Mutations in a nanobody designed against Josephin-2

The target is mouse Josephin-2: MSQAPEARPSPPSVYHERQRLELCAVHALNNVLQEQLFSQEAADEICKRLAPDSRLNPHRSLLGTGNYDVNVIMAALQGLGLAAVWWDRRRPLSQLALPQVLGLILNLPSPVSLGLLSLPLRRRHWVALRQVDGIYYNLDSKLRAPEALGDEDGVRTFLAAALAQGLCEVLLVVTKEVEEAGCWLNTS

The starting nanobody, numbered sequentially rather than by an antibody scheme: QVQLVESGGALVQPGGSLRLSCAASGRTSSISLIRWYRQAPGKEREWVAYIFFETGSTLYEDSVKGRFTISRDDARNTVYLQMNSLKPEDTAVYYCAAWALIDKRLRKYWGQGTQVTVSS

Every structure and verdict on binding here is a prediction, and none has been checked by experiment.

In the binder's CDR1, Ser32 and Arg35 hydrogen-bond to the backbone of target Leu80 and Leu37, respectively. In CDR2, Glu54 forms a salt bridge with target Lys176, and Leu59 rests on target Ala42 and Glu45. What happens when Ser32Leu, Arg35Leu, Glu54Ile and Leu59Tyr are made together?

The result is a large predicted loss, so the starting design remains the parent sequence, on which the next mutant is built. No reliable pose emerges. Removing several polar interactions may be responsible, but no single mutation can be blamed.

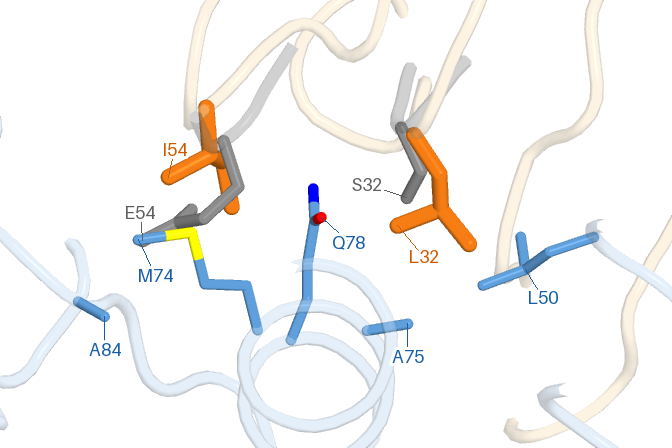
Glu54Ile and Ser32Leu near target Met74, Ala75 and Gln78, with the old binder laid onto the new pose (old side chains gray, new ones orange, target residues blue). The close-ups each come from a single predicted structure, whose polar contacts are dashed; only those that persist from model to model count as bonds in the text.

Binder Leu33, in CDR1, lies against target Leu80. How does the longer, more flexible side chain of Leu33Met fare?

It is disfavored by the calculation. Methionine reaches target Leu37 as well as Leu80, but binder Tyr50 loses its hydrogen bond to the target backbone, and binder Phe52 parts from target Ile46. The extra reach seems to disturb the neighbors' fit.

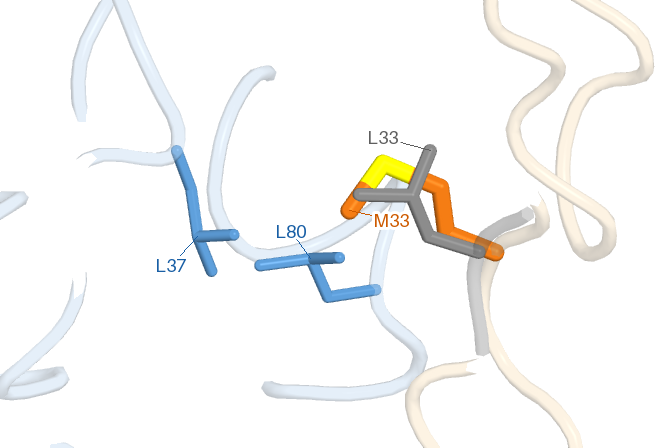
Leu33Met beside target Leu37 and Leu80.

Ser57, in CDR2, only grazes target Arg49. What does Ser57Tyr do?

The predicted effect is neutral, and the parent sequence stays. Tyrosine hydrogen-bonds to the backbone of target Ala42 and lies against Glu45, Ile46 and Arg49. Binder Phe52 and Thr55 lose contact with target Ile46 and Leu50, however, so the ring may merely trade one set of contacts for another.

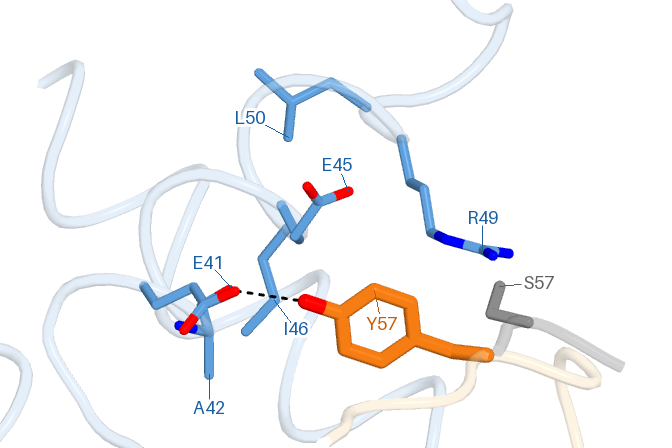
Ser57Tyr with target Ala42, Glu45, Ile46 and Arg49.

The adjacent binder residue, Thr58, also just brushes target Arg49. Does Thr58Trp matter?

It is predicted to be harmless, but brings no advantage and is not kept. The indole settles against target Arg49, whose flexible, charged side chain may offer little reward for being covered.

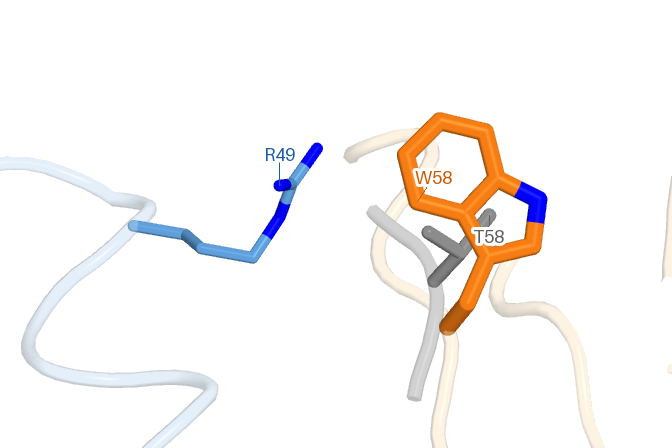
Thr58Trp next to target Arg49.

Binder Ser32 both touches target Leu80 and hydrogen-bonds to its backbone. What follows from Ser32Lys?

Predicted affinity hardly moves, and serine stays. Lysine gives up the hydrogen bond but still leans on target Leu80, perhaps through its hydrocarbon stem. That bond therefore appears dispensable.

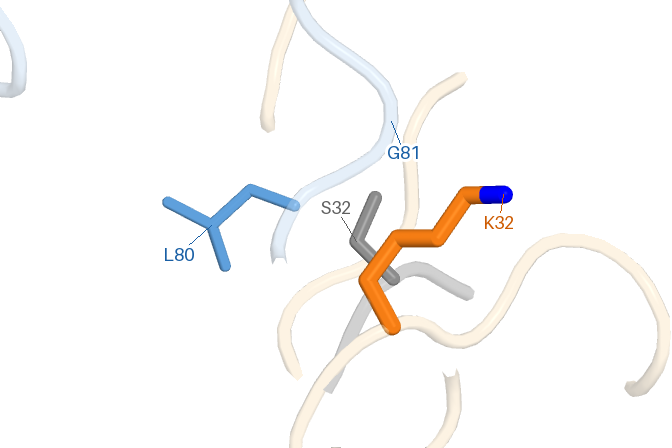
Ser32Lys with target Leu80 and Gly81.

What if Leu33Phe puts an aromatic ring where the binder's leucine meets target Leu80?

The calculation strongly disfavors it, and the binder can no longer be placed with confidence. A broad, rigid ring is probably too bulky for the space beside target Leu37 and Leu80.

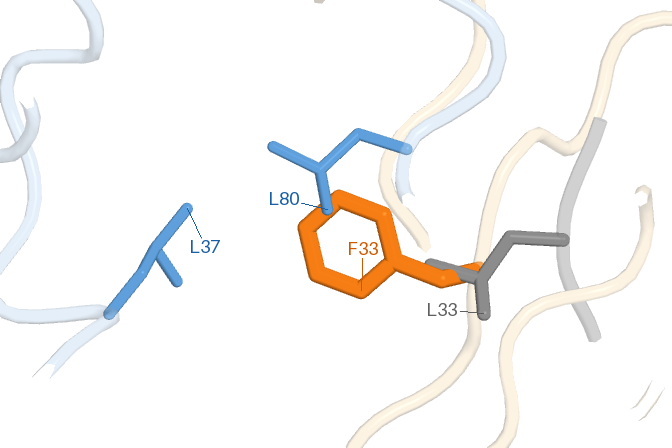
Leu33Phe near target Leu37 and Leu80.

Phe52, in CDR2, sits on a patch formed by target Phe38, Ile46, Gly79 and Leu80. How does Phe52Asn compare with the parent sequence?

It is expected to reduce affinity sharply. The mutant has no dependable pose, plausibly because a short, polar amide covers little of this hydrophobic patch and is costly to take out of water.

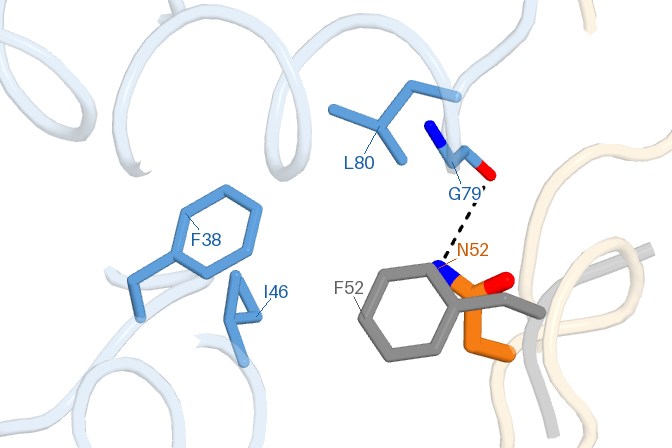
Phe52Asn with target Phe38, Ile46, Gly79 and Leu80.

Ser32Leu, alone this time, replaces the binder serine that bonds to the backbone of target Leu80. What is its effect?

The predicted effect is negative. Leucine scarcely reaches target Leu80, and binder Leu33, Tyr50 and Phe52 each lose a contact. Since lysine is tolerated without the hydrogen bond, the likelier trouble is leucine's branched bulk shifting the nearby residues.

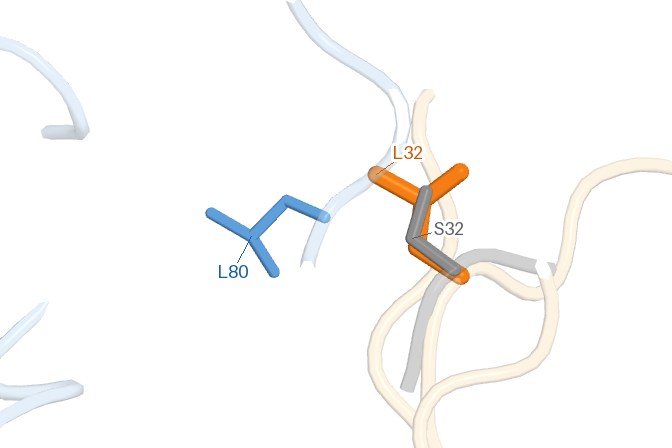
Ser32Leu beside target Leu80.

Binder Arg35 donates a hydrogen bond to the backbone of target Leu37. What comes of Arg35Phe?

A predicted loss follows, with the binding geometry left uncertain. Phenylalanine is large too, but its side chain donates no hydrogen bond, which suggests that arginine's polar tip is what matters here.

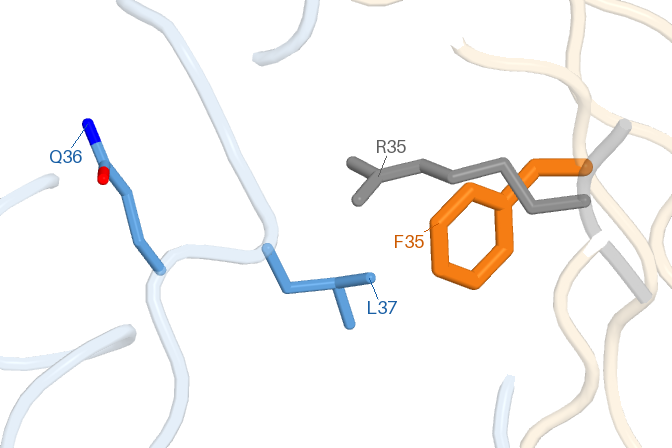
Arg35Phe with target Gln36 and Leu37.

Phe52Tyr adds a hydroxyl to the binder ring that covers target Phe38, Ile46, Gly79 and Leu80. How is it received?

It is predicted to be harmful, though less so than asparagine, and again no trustworthy pose results. The hydroxyl may crowd the patch or be buried without a partner.

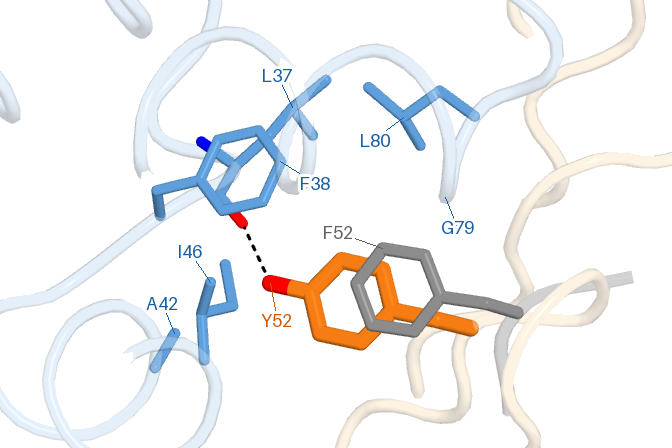
Phe52Tyr among target Leu37, Phe38, Ala42, Ile46 and Leu80.

Binder Leu33 touches target Leu80, binder Phe52 covers the hydrophobic patch, and binder Glu54 pairs with target Lys176. In CDR3, Leu101 meets target Leu82. What do Leu33Met, Phe52Leu, Glu54Ile and Leu101Pro do in combination?

They give a large predicted gain, and this mutant becomes the parent sequence. Met33 contacts target Leu37 and Leu80, Leu52 rests on target Ile46, and Ile54 skims target Gln78 through Gly81 with no salt bridge. Pro101 sits against target Gly81 and Thr175. Binder Tyr37 gains a hydrogen bond to target Glu35, and binder Arg105 gains one to the backbone of target Val101, while binder Tyr50 loses its own.

Proline may stiffen CDR3, and the aliphatic residues may seat CDR2 better, but the credit cannot be divided. Leu33Met was disfavored alone, so it may simply be carried by the others.

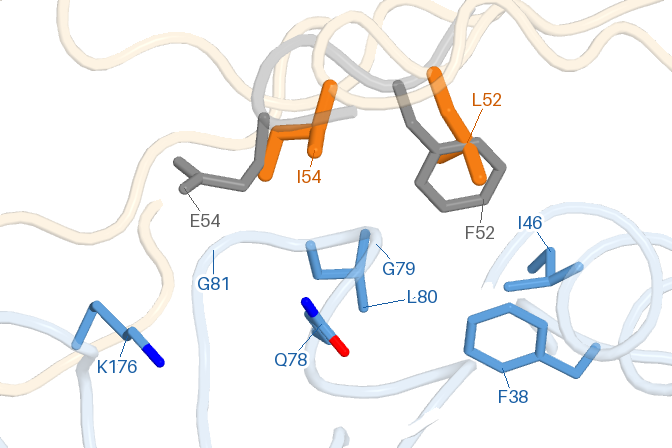
Phe52Leu and Glu54Ile with target Phe38, Ile46, Gly79, Leu80 and Lys176.

Arg105, in CDR3, now bonds to the backbone of target Val101. What does reversing its charge with Arg105Glu do?

The calculation has no real preference, so arginine stays. Glutamate only brushes target Leu102 and Thr175, while binder Asp103 gains backbone hydrogen bonds with target Thr175 and Glu177. The loop appears able to adjust and compensate.

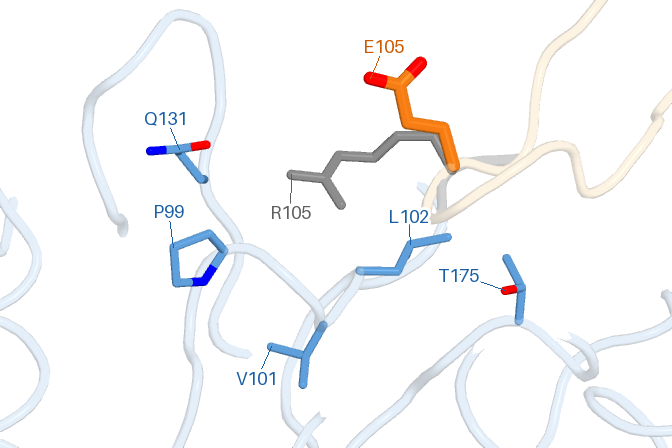
Arg105Glu near target Val101, Leu102 and Thr175.

Binder Arg35 bonds to the backbone of target Gln36 and Leu37, and binder Lys108 forms a salt bridge with target Glu35. The binder's Leu52 touches target Ile46, and its Pro101 touches target Gly81 and Thr175. How does a mutant with Arg35Leu, Leu52Asn, Pro101Ser and Lys108Asn fare?

The predicted effect is strongly negative, and no convincing pose is found. Hydrogen bonding, nonpolar packing and a charge pair are all altered at once. Asparagine at binder position 52 fared badly before, making it a suspect, but this mutant does not isolate it.

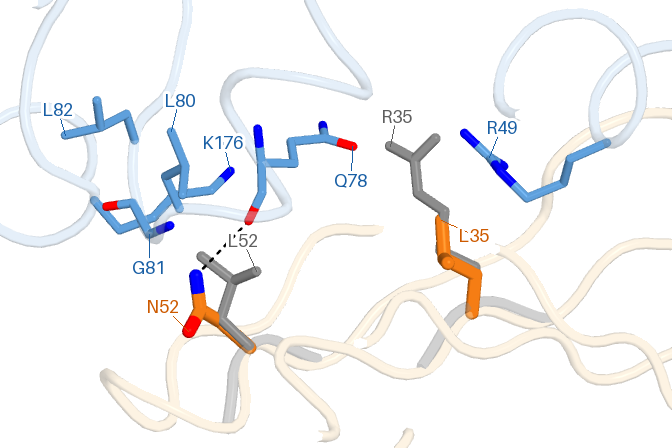
Leu52Asn and Arg35Leu near target Arg49, Gln78, Leu80 and Leu82, with the old binder laid onto the new pose.

Tyr50, in CDR2, now rests on target Ala42. What happens with the much smaller side chain of Tyr50Ser?

The calculation slightly favors it, and the mutation is carried forward. Serine makes no lasting contact with the target, but binder Leu59 regains its contact with target Glu45. Removing the ring may let this face settle more comfortably against the target helix.

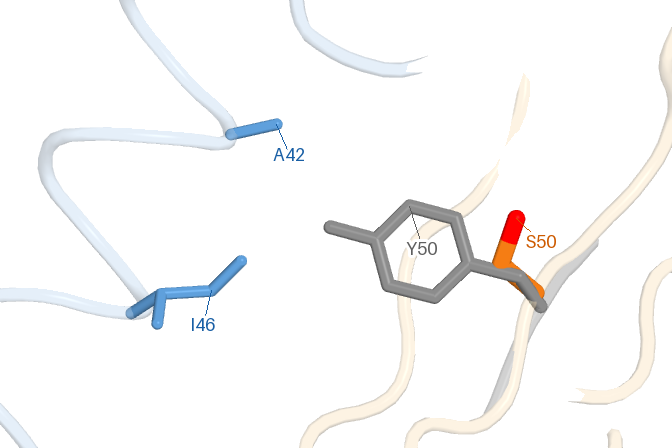
Tyr50Ser with target Ala42 and Ile46.

Lys104, in CDR3, hydrogen-bonds to target Gln100 and lies along both that residue and target Val178. What does Lys104His change?

Neither a gain nor a loss is predicted, and lysine stays. Histidine preserves the bond to target Gln100 and the contact with Val178, so a full positive charge seems unnecessary.

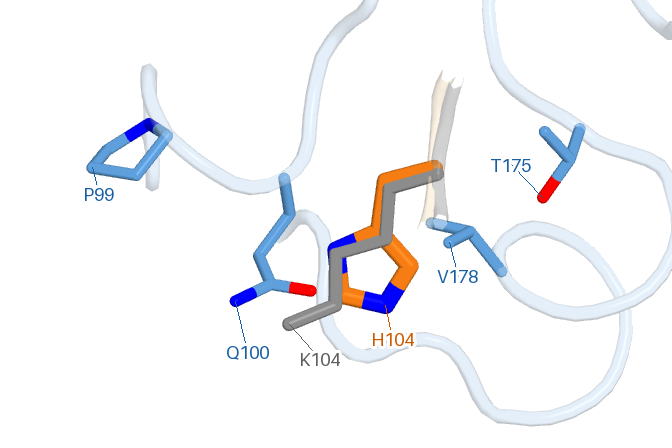
Lys104His beside target Gln100 and Val178.

Binder Met33 touches target Leu37 and Leu80. How does Met33Leu, which restores the starting residue, behave in this background?

It yields a slight predicted gain and joins the parent sequence. Leucine now reaches both target leucines, although binder Tyr37 loses its bond to target Glu35 and binder Leu59 leaves target Glu45. The contacts alone do not explain the gain, but leucine is preferred in both backgrounds, perhaps because it has less flexibility to lose on binding.

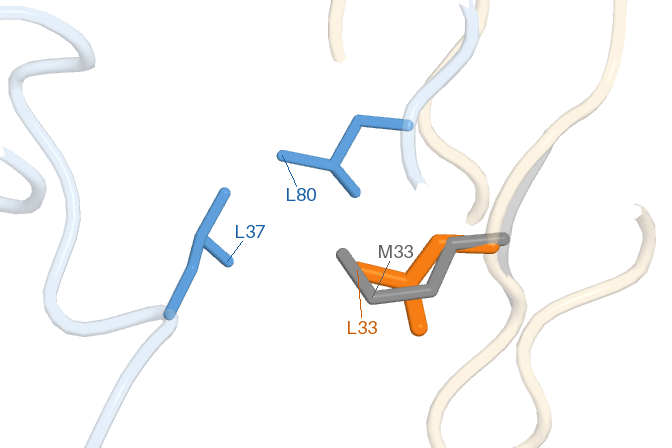
Met33Leu with target Leu37 and Leu80.

In the current parent sequence, binder Arg105 makes only glancing contact with target Leu102 and Thr175. What about Arg105Gln?

The mutation is predicted to be harmless and is not adopted. Glutamine hydrogen-bonds to target Arg130, while binder Leu33 loses touch with target Leu37. With positive, negative and neutral residues faring alike, this position probably contributes little.

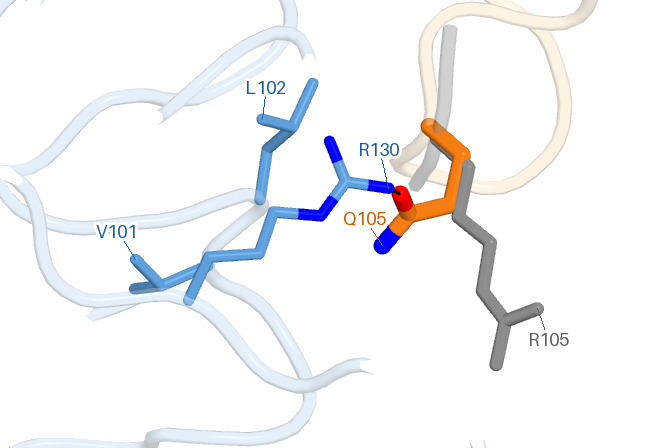
Arg105Gln near target Val101, Leu102 and Arg130.

Binder Lys104 still bonds to target Gln100 and touches target Val178. How does Lys104Tyr compare?

It is probably disfavored by the calculation, so lysine is retained. Tyrosine makes the same hydrogen bond and touches the same residues, leaving any loss unexplained by the contacts.

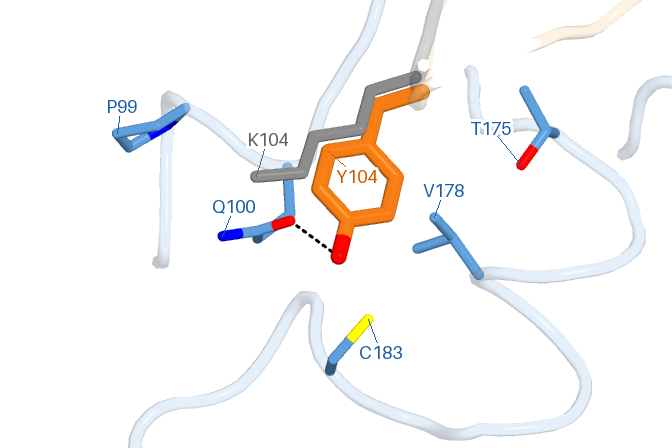
Lys104Tyr with target Pro99, Gln100, Val178 and Cys183.

Leu33Ala trims to a methyl group the binder side chain that meets target Leu37 and Leu80. What results?

Affinity is expected to fall steeply. Alanine loses target Leu37 and hardly reaches Leu80, and new hydrogen bonds from binder Tyr37 and Ser57 to target Glu35 and Glu45 do not compensate. It likely leaves a gap in a space that leucine fills and phenylalanine overfills.

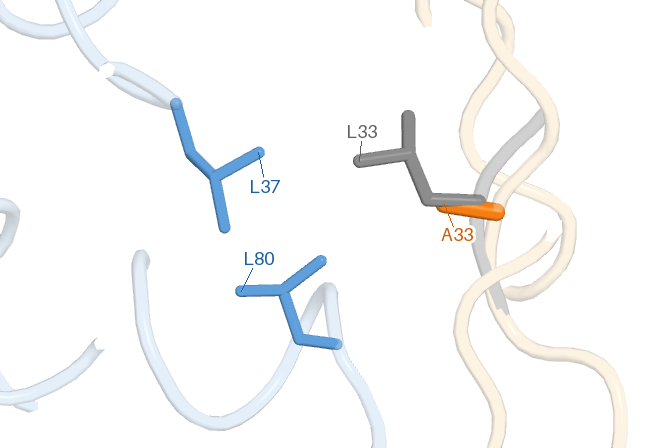
Leu33Ala beside target Leu37 and Leu80.

The best design overall carries Tyr50Ser, Phe52Leu, Glu54Ile and Leu101Pro, with leucine back at position 33. Its modelled interface is confident, and the calculation favors it over the start by a wide margin.

Its sequence is: QVQLVESGGALVQPGGSLRLSCAASGRTSSISLIRWYRQAPGKEREWVASILFITGSTLYEDSVKGRFTISRDDARNTVYLQMNSLKPEDTAVYYCAAWAPIDKRLRKYWGQGTQVTVSS

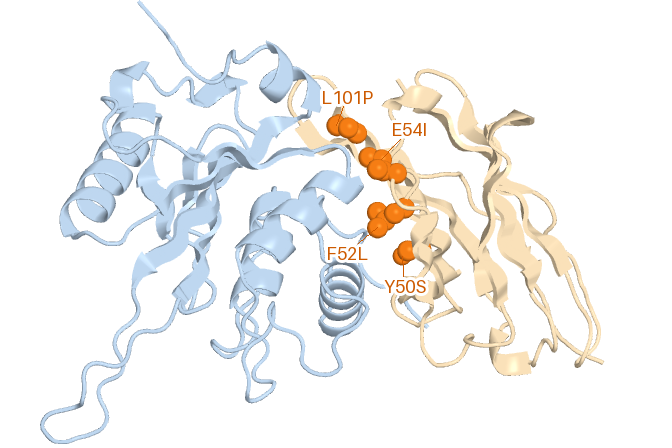
The final complex, with the target pale blue, the binder pale orange and the side chains that differ from the start as orange spheres.

Against Josephin-2, the predictions favor medium-sized aliphatic side chains facing the hydrophobic surface around target Leu37, Ile46 and Leu80. Binder position 33 is the clearest case: leucine is best, methionine trails, and alanine and phenylalanine fall far behind. Binder position 52 appears to need a nonpolar side chain, and leucine there is favored as part of a set with Ile54 and Pro101, which lie against target Gly79 and Gly81.

Around this center, the favored design keeps binder Arg35 bonded to the backbone of target Gln36 and Leu37, and binder Ser32 to that of target Leu80. In CDR3, Trp99 rests on target Glu35 and Leu37, and Lys108 pairs with target Glu35, though neither is tested alone. Lysine or histidine at binder position 104 supplies a hydrogen bond to target Gln100. Binder Ser57, Leu59 and Lys65 line the target helix from Glu41 to Arg49, and serine is slightly preferred to tyrosine at binder position 50.

On the binder, the predictions argue against polar groups at position 52, phenylalanine at 35, leucine at 32 and probably tyrosine at 104. They give no reward for large aromatics at 57 or 58 or for a change of charge at 105. A close fit at the hydrophobic center appears to count for more than extra contacts around it.